# Fitting an antibody Fv to an actinomycete heme-binding protein

This site asks a binder to handle two kinds of chemistry at once. Positively charged arginines, which invite acidic partners, lie beside aromatic rings and prolines, which invite nonpolar packing. Much of the site is loop, with backbone groups open to hydrogen bonding. The target is a heme-binding protein from Actinomycetes, possibly just one domain of it.

Target sequence: MSAAVRYSGRWSASAYERHRDRLLAAVEAAGLHPVGQPRWLRFDPPFTPWFLRHNEVVVDVAEPTQP

Starting heavy-chain and light-chain variable domains: VH: QVQLVQSGAEVKKPGSSVKVSCKASGGTFSRDLVSWVRQAPGQGLEWMGWITAILGTTNYAQKFQGRVIITADESSNTAYMELNSLKSEDTAVYYCAKALWLYDPEDGGYDPHGLDIWGQGTMVTVSS VL: DIVLTQTPLSLPVSLGDQASISCRSSQSLLDDDGDTELHWYLQKPGQSPKLLIYKVSNRYSGVPDRFSGSGSGTDFTLKISRVEAEDLGVYFCSQISNPGFSTFGAGTKLELK

Predicted starting complex, target first:
């Protein structure tokens, strides 16, 4: 089972980190636990304008019992 | 160096359409972001829209939605801008321009940063 | 749409003067990546526009170092340290923001007194 966030924008480390952190916070708020490292998926070729890019951050999650 | 050469001046009647061509020489449009910008006499620059040649994706300014069609033909290395339902207010010089692409090591790719190569402009006059 | 307001609309100068042109945006141009796609163009009489400055402060190739750009957020400035005759014309700021919409300022005409 995985959780993901999709975003548009540049392939900068700072943008990845912001969306990664938002994803991890949302996973925790949902009562799930992240498993392993988040993955950065970049779907577009190198000359795609940053505002047209499809990017995702994906992390595997554990299925805990919600409190 | 890429040069953008546009089609010649046109005189049109209200209600008709115009299609302006923009041919790249010394390079290709295959990886370019091509924008169309117009300038009415004595006025400023007005962005109309762009096309990405690699994706075939277009985006238009809201003012021109439904009236403008931007296309590209990779086999002829030419971009086109068609403006329909012409009015006297559409009298302007129409420019095509391509994006400046710079490599960004942090990004690992190329990003567009403004319009570095412009065509010579095409005067379109709309009069009855 | 993001509105760019340039001031002044006309800037009379003598050759050798310093010139300063303002561009103010209706909303912040700082994007989610920490970048600002605010650019400056010069259009000389009878010519197509030419790129001068990209991303606020970067001079385009071949642009003399008497041109400098600065600013952040909503307020941006183009400065010319010593105006030369070849600098006369109309200066435009422009922006592009997500999802790829662009706008221009109305222009500032740099002209001799």
């Amino acid at each position: 089972m995985s959780a993901a966030v999709r975003y548009s924008g540049r392939w900068s480390a700072s943008a990845y980190e912001r969306h990664r952190d938002r994803l991890l916070a949302a996973v925790e708020a949902a009562g799930l636990h992240p498993v392993g490292q988040p993955r950065w998926l970049r779907f577009d070729p190198p000359f795609t304008p940053w505002f047209l890019r499809h990017n995702e951050v994906v992390v595997d999650v554990a299925e805990p019992t919600q409190p | 160096q890429v040069q953008l050469v546009q089609s010649g001046a046109e005189v049109k009647k209200p209600g008709s359409s115009v299609k302006v061509s923009c041919k790249a020489s010394g390079g290709t449009f295959s990886r370019d972001l091509v924008s169309w910008v117009r300038q009415a006499p004595g006025q400023g620059l007005e962005w109309m829209g762009w096309i990405t040649a690699i994706l075939g994706t277009t985006n238009y300014a809201q003012k021109f939605q439904g009236r403008v069609i931007i296309t590209a033909d990779e086999s002829s290395n030419t971009a086109y801008m068609e403006l329909n339902s012409l009015k006297s207010e559409d009298t302007a010089v129409y420019y095509c321009a391509k994006a400046l692409w710079l490599y960004d090591p942090e990004d690992g790719g190329y990003d567009p940063h403004g319009l570095d190569i412009w065509g010579q402009g095409t005067m379109v006059t709309v009069s009855s | 749409d993001i509105v760019l307001t340039q001031t002044p609309l006309s800037l009379p100068v003598s050759l050798g003067d310093q010139a300063s042109i303002s561009c103010r945006s209706s909303q912040s141009l700082l994007d989610d990546d920490g970048d600002t796609e605010l650019h400056w163009y010069l259009q000389k009489p009878g010519q197509s526009p030419k790129l001068l400055i990209y991303k606020v402060s970067n001079r385009y190739s071949g642009v003399p170092d008497r041109f400098s750009g600065s600013g952040s957020g909503t307020d941006f400035t183009l400065k010319i340290s010593r105006v030369e005759a070849e600098d006369l014309g109309v200066y435009f700021c422009s922006q592009i923001s997500n999802p790829g919409f662009s706008t221009f300022g109305a222009g500032t005409k740099l002209e001799l007194k």

All structures and outcomes here are computed: a prediction, not an assay, decides how each variant fares. Numbering runs sequentially along each chain rather than following an antibody scheme. Each variant is built on and compared with the working design, the best one so far.

## 1. Heavy-chain L55I

Heavy-chain L55, in CDR-H2, only grazes target T48 and L52. Introducing L55I leaves the predicted affinity about the same. The isoleucine packs on T48, but rearranging a nonpolar side chain at the edge of the interface seems to matter little. The starting sequence remains the working design.

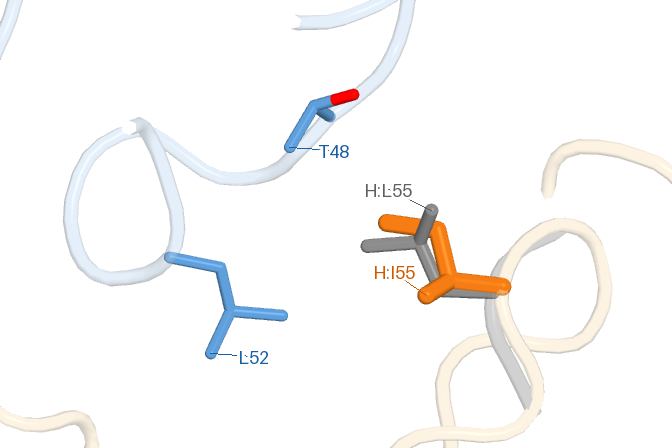
Heavy-chain L55I beside target T48 and L52, with the old side chain in gray, the new one in orange and target residues in blue. The close-ups each come from a single predicted structure, whose polar contacts are dashed; only those that persist from model to model count as bonds in the text.

## 2. Heavy-chain D107V with light-chain D32W and D33V

Heavy-chain D107, in CDR-H3, forms a salt bridge with target R53, packs on W11 and hydrogen-bonds to its backbone. In CDR-L1, light-chain D32 makes a backbone hydrogen bond to target R18, while light-chain D33 pairs with both R10 and R18 and bonds to the R10 backbone.

If you make these three mutations, predicted binding goes down, and the variant is dropped. No reliable pose emerges. Removing so much negative charge opposite arginines is a plausible cause, though no single mutation can be blamed.

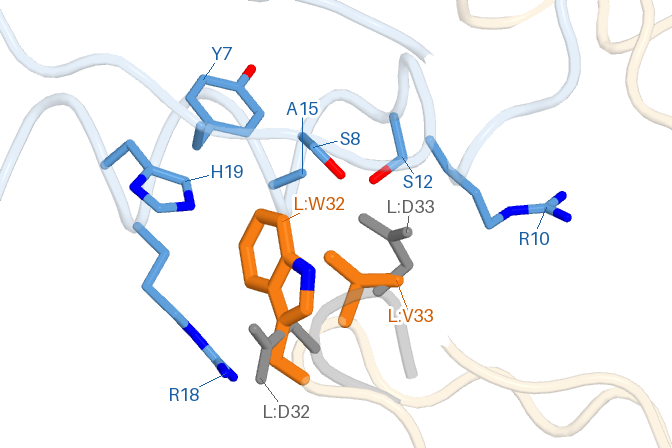
Light-chain D32W and D33V near target R10, S12, A15 and R18.

## 3. Light-chain D35Y

Light-chain D35, in CDR-L1, is one of several acids forming salt bridges with target R10. The predicted binding outlook for D35Y is positive, and this variant becomes the working design.

The tyrosine gives up the salt bridge but still packs on R10. Heavy-chain D107 shifts its packing from target W11 to R10 and adds a backbone-to-backbone bond with W11, while light-chain D33 loses its R10 salt bridge. The arginine may have had acids to spare, making a ring against its side chain more useful than another charge.

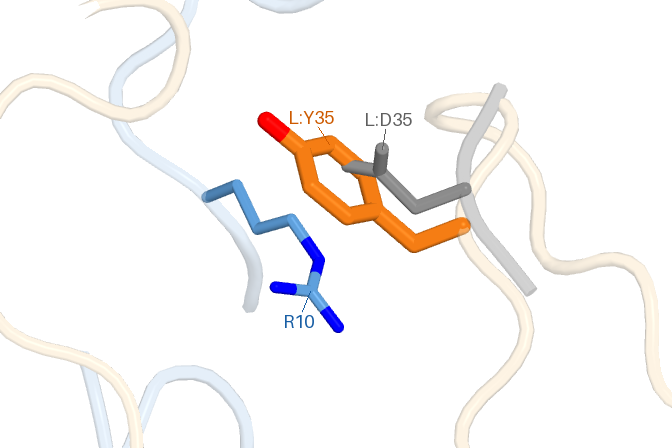
Light-chain D35Y beside target R10.

## 4. Heavy-chain D107F and G109L

Heavy-chain D107 now touches target R10, W11 and R53, and nearby heavy-chain G109 just brushes W11. The sequence containing D107F and G109L is predicted to bind far more loosely and is set aside. Its placement is too uncertain to read contacts from. The bulky side chains may crowd the loop, or CDR-H3 may need glycine's backbone freedom.

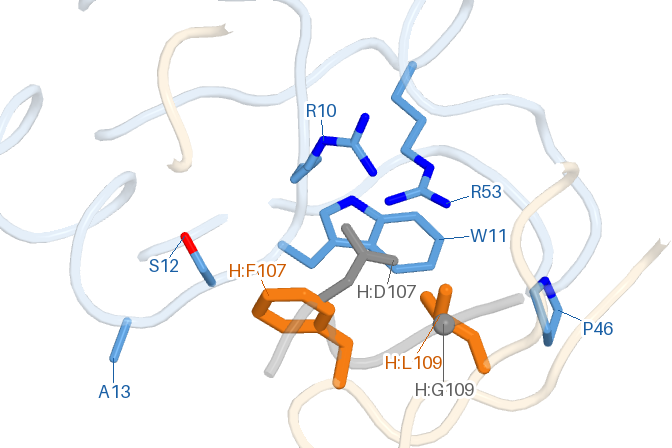
Heavy-chain D107F and G109L laid onto the earlier design's pose, near target R10, W11, P46 and R53.

## 5. Light-chain D32Y, D33Y and Y35D

Light-chain D32 and D33 engage target R18, and light-chain D33 and Y35 both lie against R10. Introducing D32Y, D33Y and the reversion Y35D sharply decreases the predicted affinity, so none is kept. There is no dependable pose. The variant undoes the previous gain and removes the R18 partners, which suggests that acids and rings cannot simply trade places along this loop.

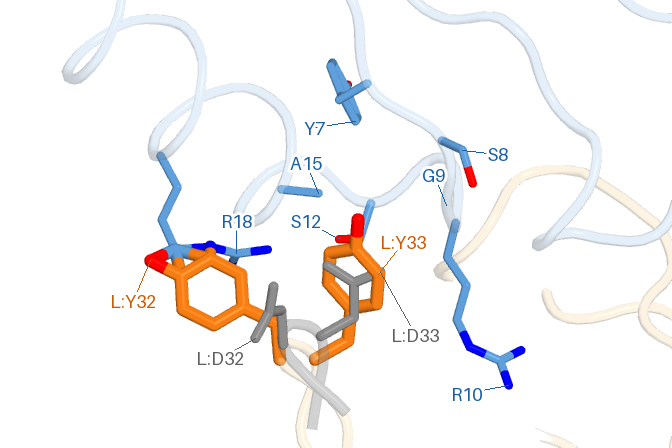
Light-chain D32Y and D33Y near target R10, S12, A15 and R18.

## 6. Heavy-chain L55I and D107N with light-chain Y35S

Heavy-chain L55 skims target T48 and L52, heavy-chain D107 bonds to W11 and R53, and light-chain Y35 packs on R10. If you make L55I, D107N and Y35S, computed binding goes down, and the working design stays. The complex cannot be modelled with confidence. L55I was neutral alone, so suspicion falls on the lost ring, the lost charge or both.

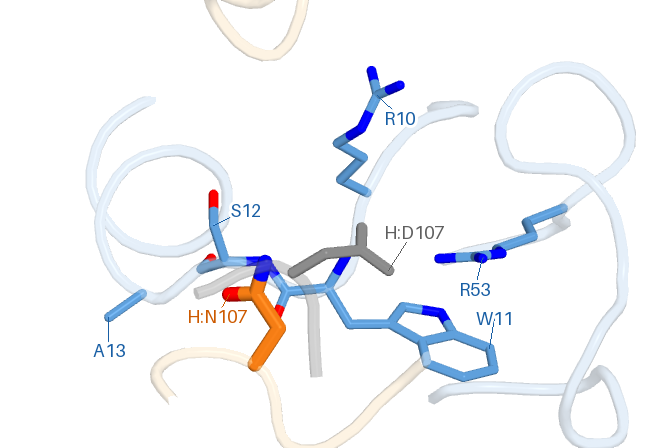
Heavy-chain D107N near target R10, W11 and R53.

## 7. Heavy-chain W101Q with light-chain L30V and I96L

Heavy-chain W101, in CDR-H3, packs on target F47, T48 and P49. Light-chain I96, in CDR-L3, packs on target F51, and light-chain L30, in CDR-L1, has no lasting contact. The predicted outlook for W101Q, L30V and I96L is positive, and all three enter the working design.

The glutamine hydrogen-bonds to the target F47 backbone, the leucine keeps the F51 contact, and the valine stays clear of the target. Heavy-chain Y110 gains packing and a backbone bond with target P46, and heavy-chain P112 gains packing on target W50, although backbone bonds to target W11 and R53 are lost. A slimmer, polar residue may let CDR-H3 settle differently, but the credit belongs to the set.

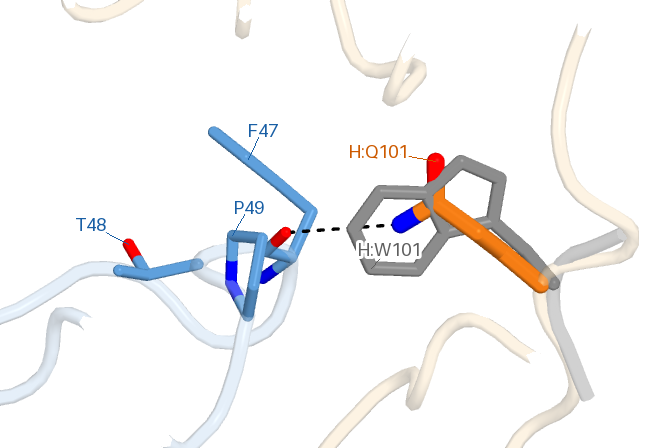
Heavy-chain W101Q beside target F47, T48 and P49.

## 8. Light-chain N98F

Light-chain N98, in CDR-L3, hardly reaches target F51. The sequence containing N98F is predicted to bind about as tightly as before and is not adopted. The ring packs on target S8, W50 and F51, so added contact alone does not guarantee a better prediction.

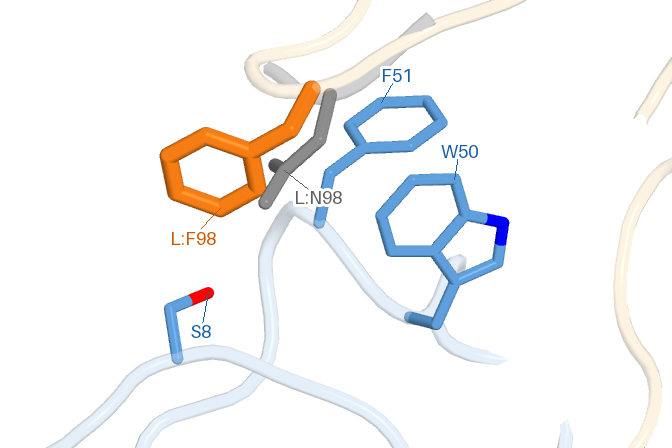
Light-chain N98F beside target S8, W50 and F51.

## 9. Heavy-chain D107V with light-chain P99N

Heavy-chain D107 still contacts target R10, W11 and R53, while light-chain P99, in CDR-L3, grazes F51. Introducing D107V and P99N leaves the predicted affinity essentially unchanged, and neither is carried forward.

The valine packs on target W11 and S12, the new asparagine remains marginal, and light-chain N98 gains a hydrogen bond to target W50. The salt bridge from heavy-chain D107 thus appears dispensable here, perhaps because the new contacts compensate.

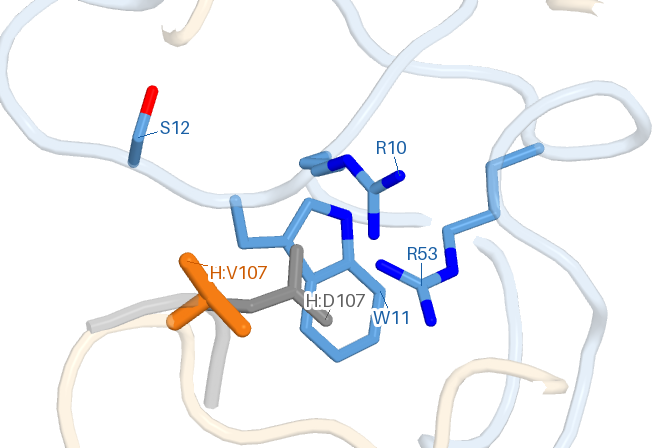
Heavy-chain D107V near target R10, W11, S12 and R53.

## 10. Light-chain N98F and P99K

Both light-chain N98 and P99 make only glancing contact with target F51. If you make N98F and P99K together, predicted binding goes up substantially, and both join the working design.

The phenylalanine now packs on target G9 and W50 and makes a backbone hydrogen bond to W50. Light-chain D33 regains its salt bridge with target R10. Since N98F alone was neutral, P99K makes the difference in this pairing, yet the lysine scarcely touches F51. It may act indirectly, by changing how the loop presents its neighbor.

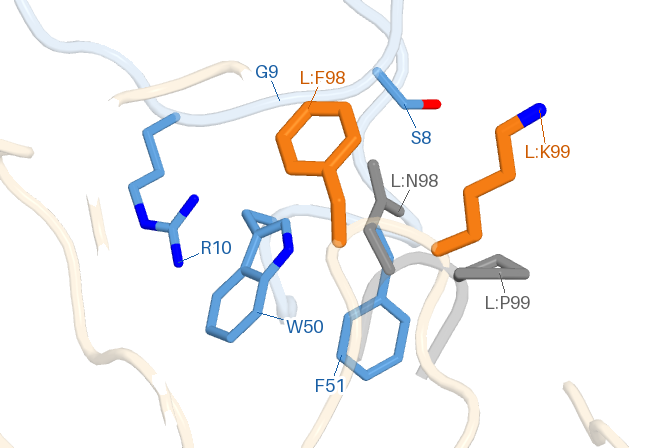
Light-chain N98F and P99K near target G9, R10, W50 and F51.

## 11. Heavy-chain D107S and G109L with light-chain G100R

Heavy-chain D107 engages target R10, W11 and R53, and heavy-chain G109 skirts W11, P46 and R53. Light-chain G100, in CDR-L3, brushes target F51. The predicted outlook for D107S, G109L and G100R is strongly negative, and the variant is discarded.

No trustworthy pose is found. Replacing two glycines may distort both loops, and the added positive charge may suit the target's arginines poorly. G109L has now appeared in two large losses, though never alone.

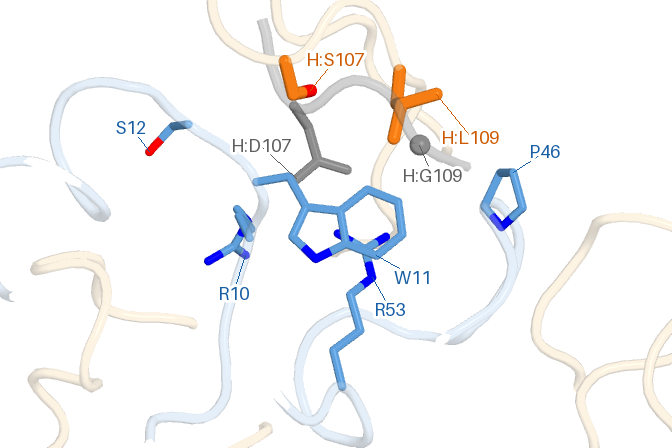
Heavy-chain D107S and G109L near target R10, W11, P46 and R53.

## 12. Heavy-chain Q101N and E106P

In CDR-H3, heavy-chain Q101 bonds to the target F47 backbone, and heavy-chain E106 lightly touches W11 and S12. The sequence containing Q101N and E106P is predicted to bind much more loosely and is not kept. Its binding mode is unresolved. The shorter amide may fall short of F47, or proline may force an unsuitable bend in the loop.

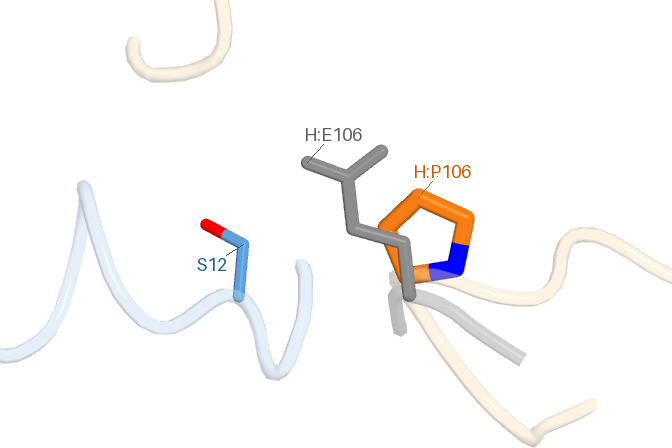
Heavy-chain E106P beside target S12.

## 13. Heavy-chain D111N with light-chain D32E and G100V

Heavy-chain D111, in CDR-H3, forms salt bridges with target R10 and R53 and packs on target W50. Light-chain D32 bonds to target R18, and light-chain G100 grazes F51. Introducing D111N, D32E and G100V greatly decreases the predicted affinity, and the working design stands.

The asparagine hydrogen-bonds to target R53 and the W50 backbone but cannot form salt bridges. The glutamate adds a salt bridge with R18 and the valine packs on F51, while light-chain D33 loses its bond to the R10 backbone. Neutralizing an acid shared between two arginines is a likely cost, though replacing the glycine could also contribute.

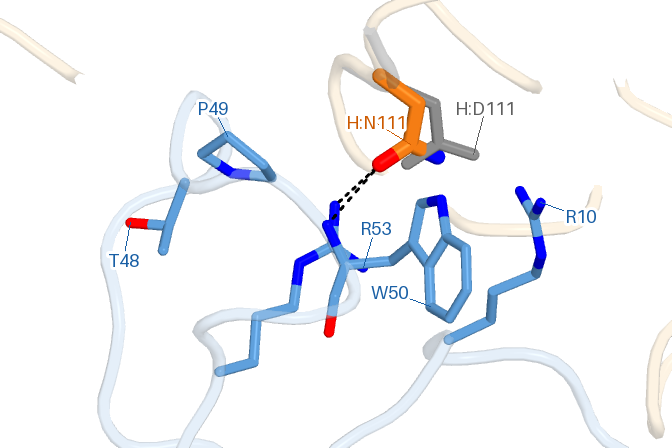
Heavy-chain D111N near target R10, W50 and R53.

## 14. Light-chain S97L and G100A

In CDR-L3, light-chain S97 just reaches target W50, and light-chain G100 just reaches F51. If you make S97L and G100A, predicted binding drops steeply, so both are left behind.

The leucine packs on F51, and the alanine adds little. Meanwhile heavy-chain Q101 loses its bond to target F47, heavy-chain P112 loses its packing on F51, and light-chain L96 loses its packing on target W50. Extra bulk seems to displace existing contacts.

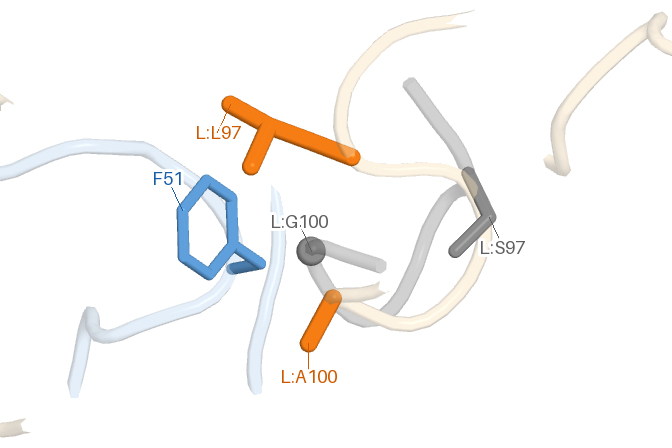
Light-chain S97L and G100A beside target F51.

## 15. Heavy-chain L55Y with light-chain D31H

Heavy-chain L55 sits loosely by target T48 and L52, and light-chain D31, in CDR-L1, forms a salt bridge with R10. The predicted outlook for L55Y and D31H is negative, and neither is retained.

The tyrosine packs on target F47 and T48 and hydrogen-bonds to T48, while the histidine packs on target W50 instead of pairing with R10. Light-chain D33 loses its bonds to R18 and the R10 backbone, and heavy-chain Q101 lets go of F47. The new packing apparently does not repay these polar losses.

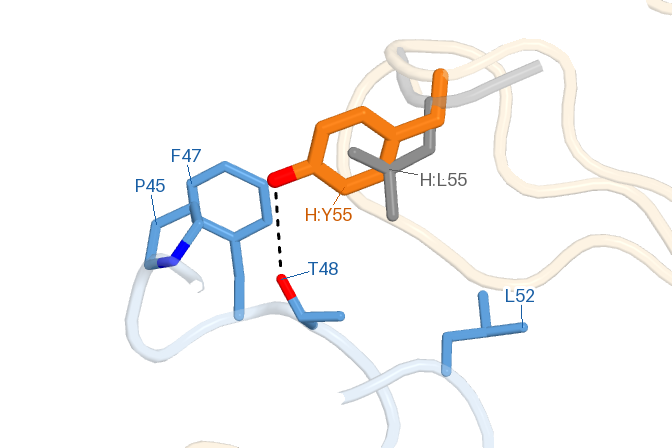
Heavy-chain L55Y near target F47, T48 and L52.

## 16. Light-chain K99V

Light-chain K99 has only a faint contact with target F51. The sequence containing K99V is predicted to bind far more loosely, so the lysine stays.

The valine merely grazes target W50 and F51, and the direct contacts do not explain the drop. Farther away, light-chain D33 exchanges its salt bridge and backbone bond with target R10 for a hydrogen bond to S12. Proline and valine both fare worse than lysine beside light-chain F98, perhaps because both restrict the backbone, or because the charge matters.

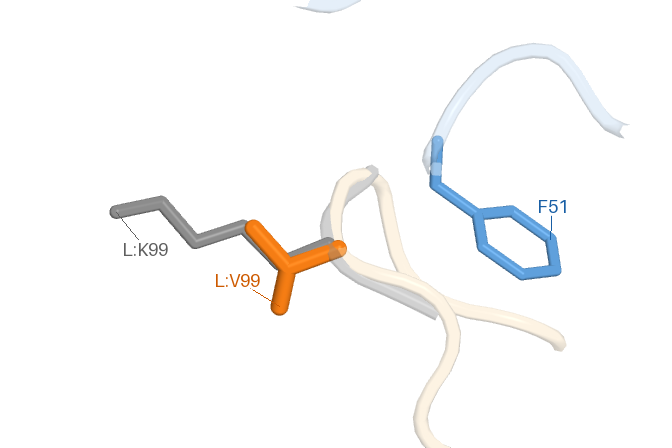
Light-chain K99V beside target F51.

## 17. Light-chain S97F

Light-chain S97 sits at the fringe of target W50. Introducing S97F markedly decreases the predicted affinity, and the serine is kept.

The ring packs on target W50 and F51, but heavy-chain Q101, heavy-chain P112 and light-chain L96 lose the same contacts as in variant 14. With a single mutation reproducing that pattern, crowding at this position is the likely explanation.

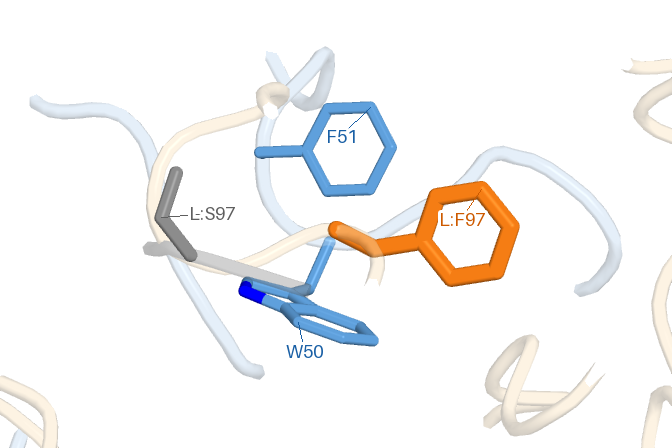
Light-chain S97F beside target W50 and F51, with the old binder laid onto the new pose.

## 18. Heavy-chain W50Y, E106K and D111G

Heavy-chain W50, in CDR-H2, packs on target F51 and L52. Heavy-chain E106 brushes target W11 and S12, and heavy-chain D111 bridges R10 and R53. If you make W50Y, E106K and D111G, predicted binding falls sharply, and the variant is dropped.

The tyrosine packs only on F51, the lysine stays peripheral, and the glycine forms neither salt bridge. Heavy-chain Q101 and light-chain D33 and F98 also lose polar contacts. The result fits a need for the bridging acid, although the smaller ring and the charge reversal may share the blame.

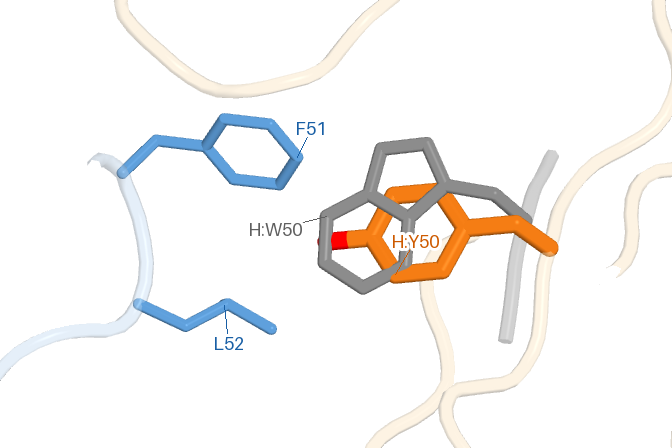
Heavy-chain W50Y beside target F51 and L52.

## The resulting design

The best design is variant 10, which carries heavy-chain W101Q and light-chain L30V, D35Y, I96L, N98F and P99K. It is predicted to bind far better than the starting sequence, and confidence in its modelled interface is moderate.

Final sequences: VH: QVQLVQSGAEVKKPGSSVKVSCKASGGTFSRDLVSWVRQAPGQGLEWMGWITAILGTTNYAQKFQGRVIITADESSNTAYMELNSLKSEDTAVYYCAKALQLYDPEDGGYDPHGLDIWGQGTMVTVSS VL: DIVLTQTPLSLPVSLGDQASISCRSSQSLVDDDGYTELHWYLQKPGQSPKLLIYKVSNRYSGVPDRFSGSGSGTDFTLKISRVEAEDLGVYFCSQLSFKGFSTFGAGTKLELK

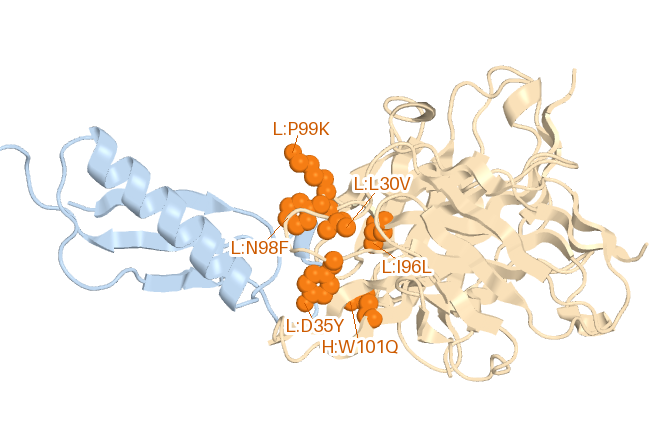
The final complex, with the target in pale blue, the binder in pale orange and side chains that differ from the start as orange spheres.

## What this target wants from a binder

Around target R10, R18 and R53, the predictions favor acids at heavy-chain 111 and light-chain 31, 32, 33 and 37, with a tyrosine at light-chain 35 packing on R10. Support for those acids comes from modelled contacts and combined mutations rather than individual tests. Heavy-chain D107 is more negotiable, since valine was tolerated in one combination.

On the target's nonpolar stretch, the predictions favor packing from heavy-chain W50 on F51 and L52, from heavy-chain P112 on P49, W50 and F51, and from light-chain L96 and F98 on target W50. Light-chain F98 is favored when paired with K99. The target backbone at P46 and F47 takes hydrogen bonds from heavy-chain Y110 and Q101, respectively.

The predictions argue against bulk at light-chain 97, valine at light-chain 99 and stripping several acids at once. Less certainly, they favor leaving the glycines at heavy-chain 109 and light-chain 100 alone. A new contact is best judged by whether the existing ones survive it.